Interviewer: The target is an antibiotic biosynthesis monooxygenase from Sphingobacterium: MVLEVVKLTVKEGQQENFERDYKIAAQYISASKGYIRHSIHKSLEKSNEYIQFVEWENLEDHTVTFFESELFQEWAKLLHHYYDPMPTVEHYDTANILG

The starting binder is a nanobody, with both chains numbered sequentially: EVKLVESGGGLVQPGGSLRLSCAASGFTSDFYLDGWYRQTPGKQRDLVADIDFGGSTNYGDSVKGRFTISRDNTKNTVYLQMNSLKPEDTAVYYCARSPYFLPGVPNHWGQGTQVTVSS

Structure prediction before any mutation:
Amino acid sequence: MVLEVVKLTVKEGQQENFERDYKIAAQYISASKGYIRHSIHKSLEKSNEYIQFVEWENLEDHTVTFFESELFQEWAKLLHHYYDPMPTVEHYDTANILG
Amino acid sequence: EVKLVESGGGLVQPGGSLRLSCAASGFTSDFYLDGWYRQTPGKQRDLVADIDFGGSTNYGDSVKGRFTISRDNTKNTVYLQMNSLKPEDTAVYYCARSPYFLPGVPNHWGQGTQVTVSS
Repeated sequence: MVLEVVKLTVKEGQQENFERDYKIAAQYISASKGYIRHSIHKSLEKSNEYIQFVEWENLEDHTVTFFESELFQEWAKLLHHYYDPMPTVEHYDTANILG
Repeated sequence: EVKLVESGGGLVQPGGSLRLSCAASGFTSDFYLDGWYRQTPGKQRDLVADIDFGGSTNYGDSVKGRFTISRDNTKNTVYLQMNSLKPEDTAVYYCARSPYFLPGVPNHWGQGTQVTVSS
């Protein structure tokens, strides 16, 4: 299992529109093979920043299957125009080093 | 369904030039970086150059000023113009595509084309 972590910077003044469209877009990522769960959280310090967490069964479920799917096309169509800059992603092992 | 196919490799003398081509097919998205990597026996693949979907380029230090990456979106083809070739440029050259969110971490590779720089 893999944890996707991404910081999102949304264009100023677009936060309410982004949040509304994100709630619609969530159906596309959640329908993808290997998706487990996700969450998105607003920054307390920077009102236009969010952090998104997604759990996948395998790395390629995100980087190939979802990314190259029509589900991704619908996701991107709703959300990508809100970002400046376009985000980059990091992936982590879901195993907690504390046990 | 998706494929990357390199061409244009070969034998060339030091100081010579070659142009590599990478034809992409079956891809449904423009959200990739296109890149060229090279590998010598016993070593890992090293980045030579990449170009993002907005046209911004990045080069490895050893090839700056000598190599130029470019893209023709109407042909779904990425080029590597290699000038002033040196024996140290001898390698198998691979084209690759990386998701925009993981620059420099390819999820698709071509089969590779041999470039040999020798007198």

Designer: Every structure, gain, loss and neutral effect described here is computed rather than measured.

Interviewer: What do S29->R, Y100->A and F101->P do to the binder?

Designer: The modelled interaction gets much weaker. In the parent sequence, Y100 of the CDR3 loop lies against target F67, H80, M86 and P87 and hydrogen-bonds to H80. Binder F101 meets target H62, T63, F67 and V89, with a backbone-to-backbone hydrogen bond to V89, while S29 in CDR1 only grazes target Q73. The variant cannot be placed reliably. Losing both aromatic rings may be why, and proline also lacks a backbone hydrogen-bond donor, but the effects cannot be separated.

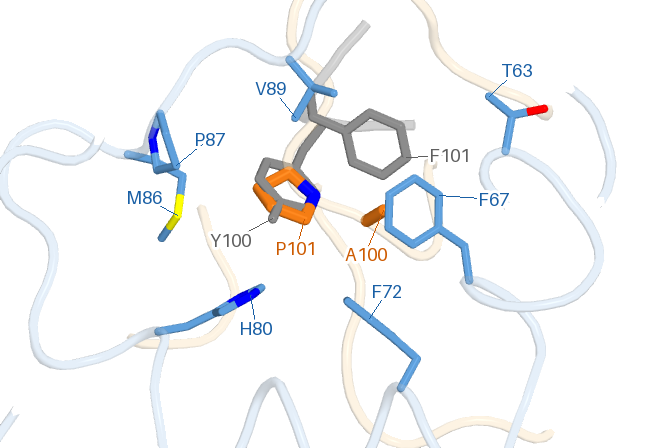
Binder F101->P and Y100->A near target F67, H80 and V89, with old side chains gray, new ones orange and target residues blue. The close-ups each come from a single predicted structure, whose polar contacts are dashed; the description keeps to bonds found in a majority of the models.

Interviewer: What about P99->H alone?

Designer: It makes the modelled interaction much weaker. Binder P99, in CDR3, rests on target F67, and with histidine no dependable arrangement emerges. Proline is compact and restricts the backbone, so it may shape the loop while fitting closely against that ring.

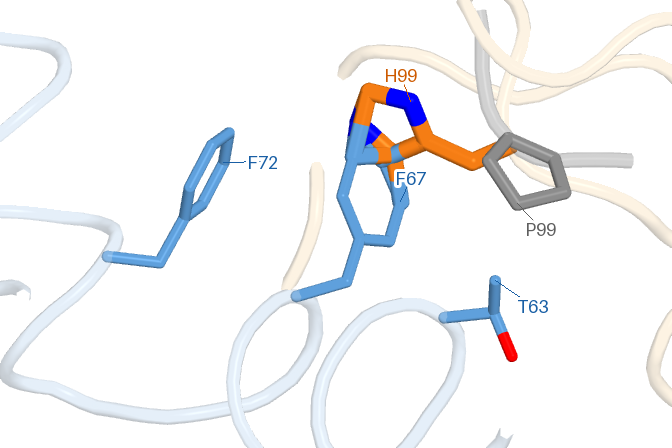
Binder P99->H beside target T63, F67 and F72.

Interviewer: How does the trial with F31->M, Y100->T and L102->F go?

Designer: Again the modelled interaction is far weaker. In the parent sequence, F31 in CDR1 shares target F67 and H80 with binder Y100, and L102 in CDR3 touches target H91. The variant's placement is uncertain. Removing the rings around target F67 and H80 is a plausible cause, though the bulkier residue at binder position 102 could contribute.

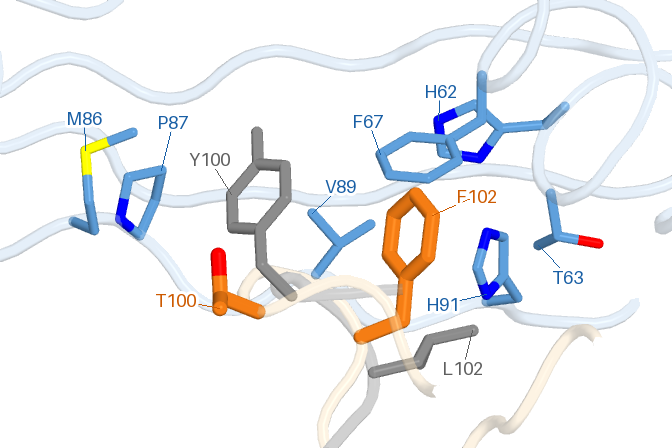
Binder L102->F and Y100->T near target F67, M86, P87 and H91.

Interviewer: And P99->L, Y100->I and H108->R, all in CDR3?

Designer: They weaken the modelled interaction greatly. Besides disturbing two partners of target F67, they replace binder H108, which leans on target E68 and hydrogen-bonds to it. Arginine can pair with glutamate in principle, but there is no trustworthy structure to show that here.

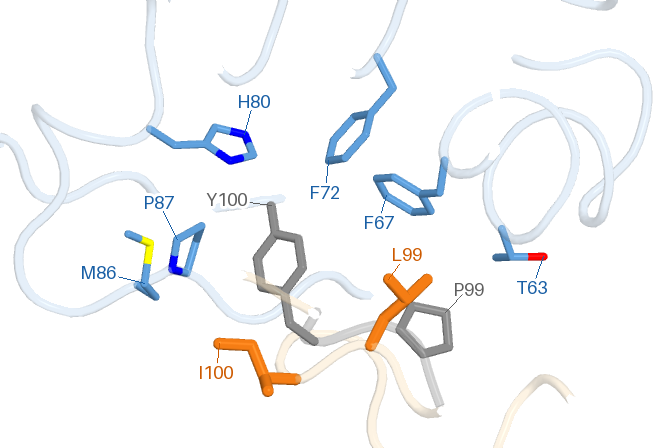
Binder Y100->I and P99->L near target F67, H80, M86 and P87.

Interviewer: What happens with Y32->E, F101->P and L102->N?

Designer: The modelled interaction becomes much weaker, and the new contacts are unresolved. Binder Y32, in CDR1, originally touches target F67 and E68 and hydrogen-bonds to the latter, so glutamate could bring like charges together. The other substitutions remove hydrophobic side chains facing target V89 and H91. Any of these might matter, and the starting design remains the parent sequence.

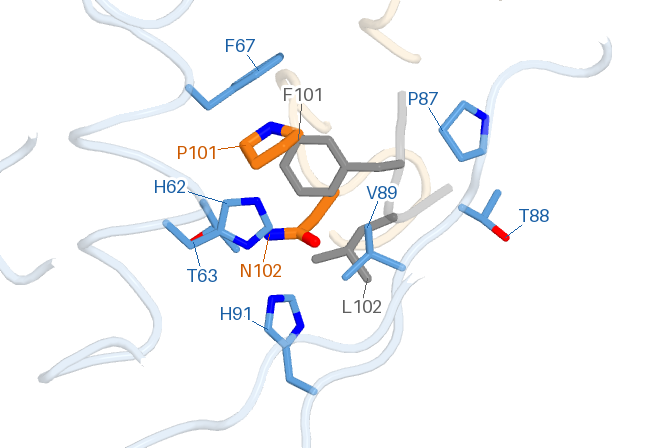
Binder F101->P and L102->N, laid onto the parent's pose, near target H62, F67, V89 and H91.

Interviewer: What comes of T28->N, F31->Y and N107->Y?

Designer: The modelled interaction gets stronger, and all three enter the parent sequence. Binder Y31 keeps target F67 and H80 and also reaches F72 and A76, covering more of the helical surface. Binder T28, in CDR1, only brushes target E68 and Q73, and N28 has no consistent partner. In CDR3, N107 hydrogen-bonds to target E68 and the T63 backbone, whereas Y107 bonds to T63 and lies against T63 and V64. This trial alone cannot assign the credit.

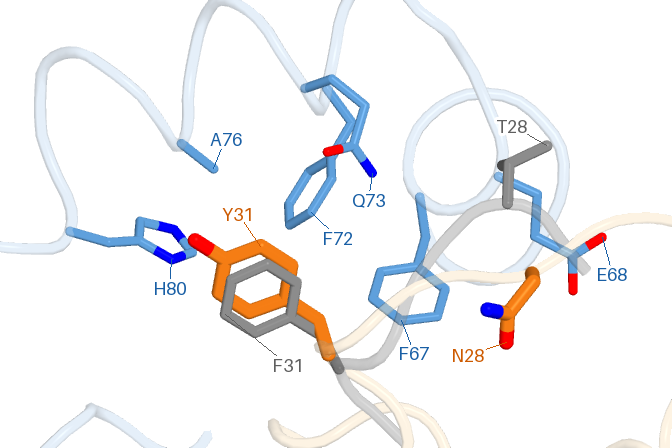
Binder F31->Y and T28->N near target F67, F72, Q73, A76 and H80.

Interviewer: What if one is reversed, with Y107->N?

Designer: The modelled interaction is essentially unchanged, so the parent sequence keeps Y107. Asparagine gives up the packing against target T63 and V64 but regains its hydrogen bonds to E68 and the T63 backbone, and binder H108 settles against target E68. These arrangements seem to balance, which suggests that the preceding gain comes from T28->N, F31->Y or both.

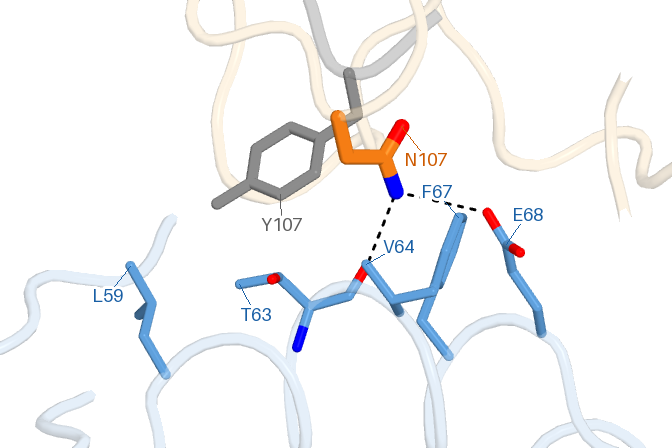
Binder Y107->N beside target T63, V64 and E68.

Interviewer: And Y107->H at the same position?

Designer: That gives a weaker modelled interaction. Histidine still touches target T63, but loses tyrosine's hydrogen bond to it and the contact with V64. Both asparagine and tyrosine hydrogen-bond to some part of T63, so that link may be what this position needs.

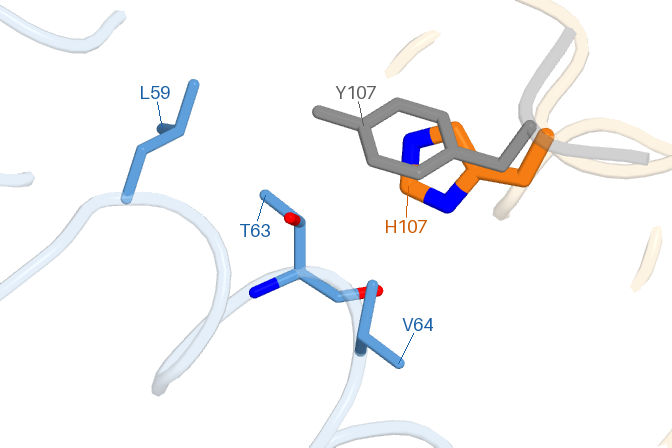
Binder Y107->H beside target L59, T63 and V64.

Interviewer: How do P99->V, F101->T and Y107->Q fare together?

Designer: The modelled interaction weakens sharply, leaving no reliable picture of the complex. In the parent sequence these CDR3 residues together cover target H62, T63, V64, F67 and V89. Valine lacks proline's backbone constraint and threonine is much smaller than phenylalanine, so the loop may lose both shape and hydrophobic surface. Glutamine's share is unknown.

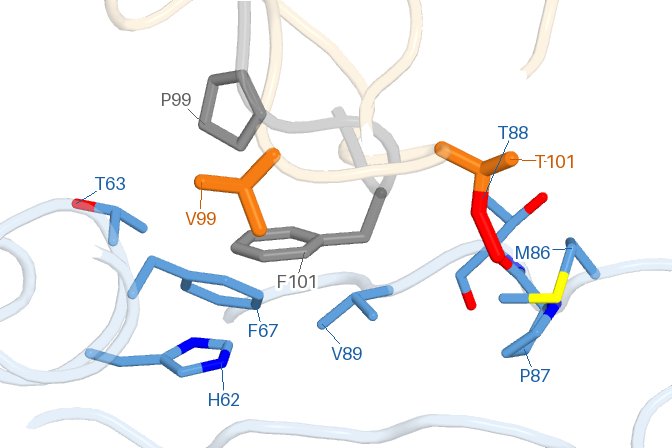
Binder F101->T and P99->V near target H62, T63, F67 and V89.

Interviewer: What about F27->N, S29->T and L102->S?

Designer: The result is a much weaker modelled interaction. Beforehand, binder F27 in CDR1 rests against target E68, binder S29 skims target Q73, and binder L102 meets target H91. Afterwards the binder has no well-defined position. Trading two hydrophobic side chains for smaller polar ones may cost packing in both loops.

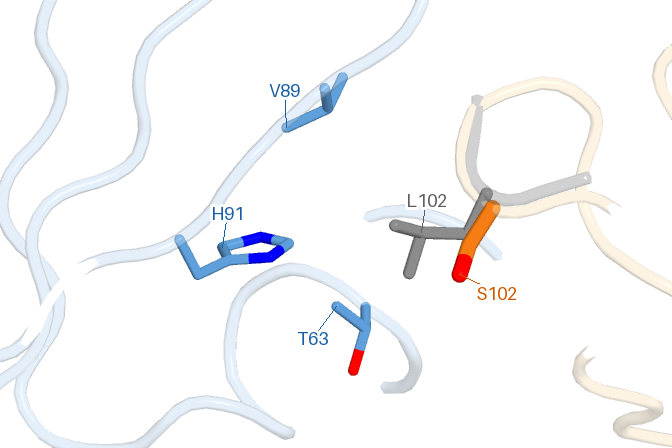
Binder L102->S near target T63, V89 and H91.

Interviewer: What do Y31->W, F101->W and P103->L do?

Designer: They leave the modelled interaction far weaker. Binder Y31 and F101 both contact target F67 and its surroundings, and P103 in CDR3 touches target T88. The variant's contacts cannot be read with confidence. Tryptophan may be too bulky at either site, or losing proline may alter the loop.

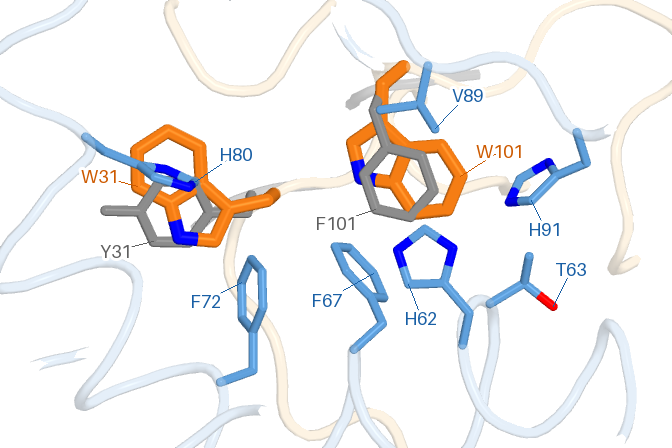
Binder F101->W and Y31->W near target H62, F67, F72, H80 and V89.

Interviewer: And L102->G by itself?

Designer: The modelled interaction gets much weaker, with no convincing placement. Glycine removes the side chain that meets target H91 and makes the backbone more flexible. This shows that the position matters on its own. Leucine's size and shape may be the reason, consistent with the combined trials carrying phenylalanine, asparagine or serine there.

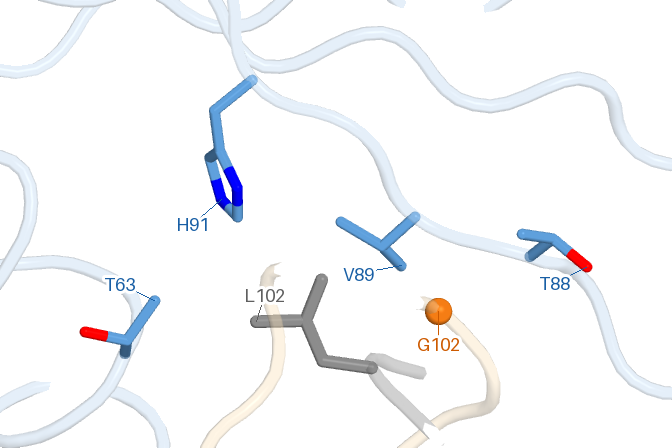
Binder L102->G near target T63, T88, V89 and H91.

Interviewer: What is the effect of Y100->R?

Designer: It greatly weakens the modelled interaction. Tyrosine lies against target F67, H80 and M86 and hydrogen-bonds to H80, while arginine finds no lasting partner and the binder shifts. Binder F101 trades target H62 for M86, and binder L102 picks up target F67 and V89. Meanwhile binder Y32 loses its hydrogen bond to target E68, and F53 in CDR2 leaves target M86. This largely nonpolar patch seems to prefer an aromatic ring, which alanine, threonine and isoleucine also lack.

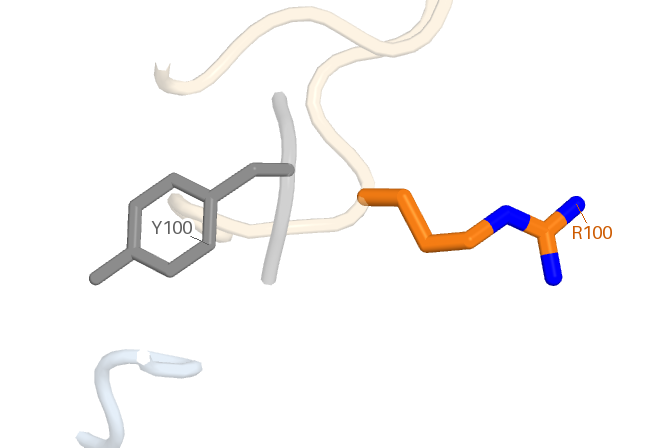
Binder Y100->R, with the old binder laid onto the new pose and no target residue close enough to draw.

Interviewer: What happens with S29->H, S98->G and Y107->N?

Designer: The modelled interaction grows stronger, and this becomes the parent sequence. Where serine only grazes target Q73, binder H29 nestles against target F67, F72 and Q73 and hydrogen-bonds to the F67 backbone. In CDR3, S98 has no regular contact and G98 lightly touches target F67. Binder N107 again bonds to target E68 and the T63 backbone. Elsewhere, binder Y100 exchanges target F67 for P87, and binder F101 loses target T63. Since Y107->N alone is neutral, the gain probably involves histidine's added contacts, glycine's backbone freedom or both.

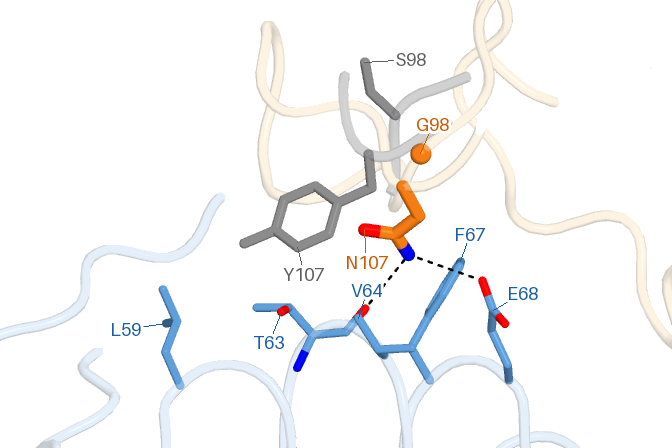
Binder Y107->N and S98->G near target T63, V64, F67 and E68.

Interviewer: How does N28->L compare?

Designer: It strengthens the modelled interaction and is carried forward. In the current parent sequence, N28 hydrogen-bonds to the backbone of target E68. Leucine gives that up and lies against target S69 and E70, while its own backbone keeps a hydrogen bond to target Q73. Binder Y31 also reaches target M86, and binder H29 loses target Q73. Binder Y100 leaves target H80 and bonds to the P87 backbone. The benefit may come from leucine's packing, which even polar residues can support through their carbon atoms, or from this wider adjustment.

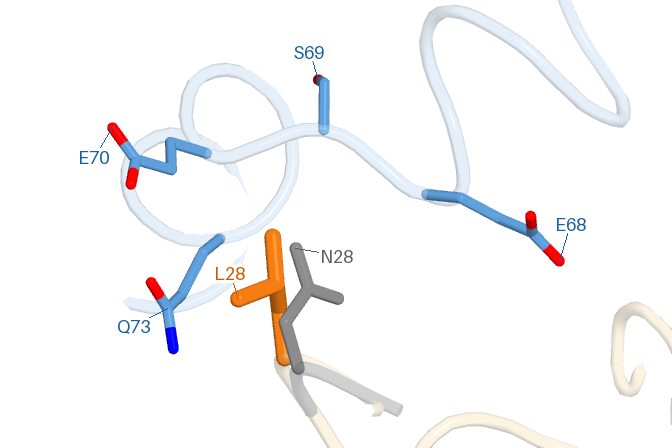
Binder N28->L beside target E68, S69, E70 and Q73.

Interviewer: And L28->T, H29->N and L33->Y, all in CDR1?

Designer: The modelled interaction is much weaker. Binder T28 swaps leucine's packing for a hydrogen bond to the target E68 backbone. Binder N29 keeps histidine's contacts, and neither L33 nor Y33 steadily touches the target. Binder P99 and L102 lose target T63, while binder Y100 loses its bond to the target P87 backbone but gains packing with F67, H80 and P87. These contacts do not readily explain so large a drop.

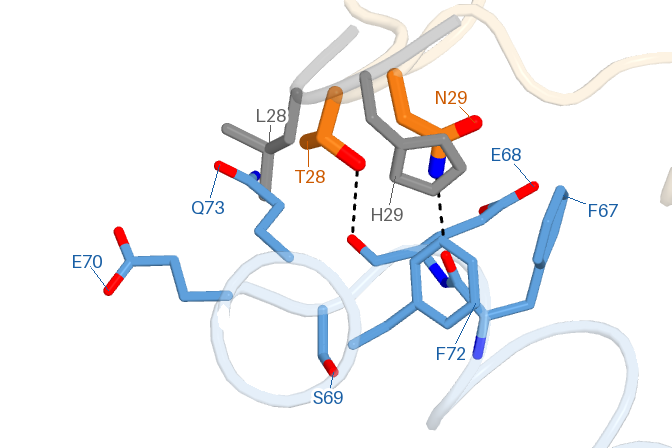
Binder L28->T and H29->N near target F67, E68, S69, E70 and F72.

Interviewer: Which design ranks best overall?

Designer: The one carrying T28->L, S29->H, F31->Y and S98->G relative to the start. Its modelled interaction is much stronger than the starting design's, and its interface is confidently predicted.

Its sequence is: EVKLVESGGGLVQPGGSLRLSCAASGFLHDYYLDGWYRQTPGKQRDLVADIDFGGSTNYGDSVKGRFTISRDNTKNTVYLQMNSLKPEDTAVYYCARGPYFLPGVPNHWGQGTQVTVSS

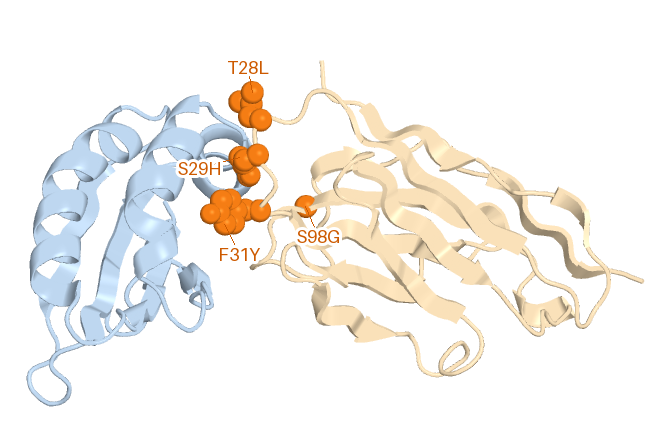
The whole final complex, with the target pale blue, the binder pale orange and side chains that differ from the start as orange spheres.

Interviewer: What does this target want from a binder?

Designer: The predictions favor close packing around target F67, extending to M86 and V89, with hydrogen bonds to E68. In the binder's CDR1, they favor leucine at 28 against target S69 and E70. Histidine at 29 and tyrosine at 31 cover target F67 and F72, though neither is tested alone, nor is glycine at 98. In CDR3, they favor a compact proline at 99, tyrosine at 100 and leucine at 102, and probably phenylalanine at 101, which only changes alongside other residues.

Binder position 107 accepts asparagine or tyrosine, both of which hydrogen-bond to target T63. Binder Y32, N107 and H108 supply the bonds to target E68, and binder F53 covers target M86. The predictions disfavor histidine at binder positions 99 or 107, arginine at 100 and glycine at 102, as well as every tested combination that alters the stretch from 99 to 102.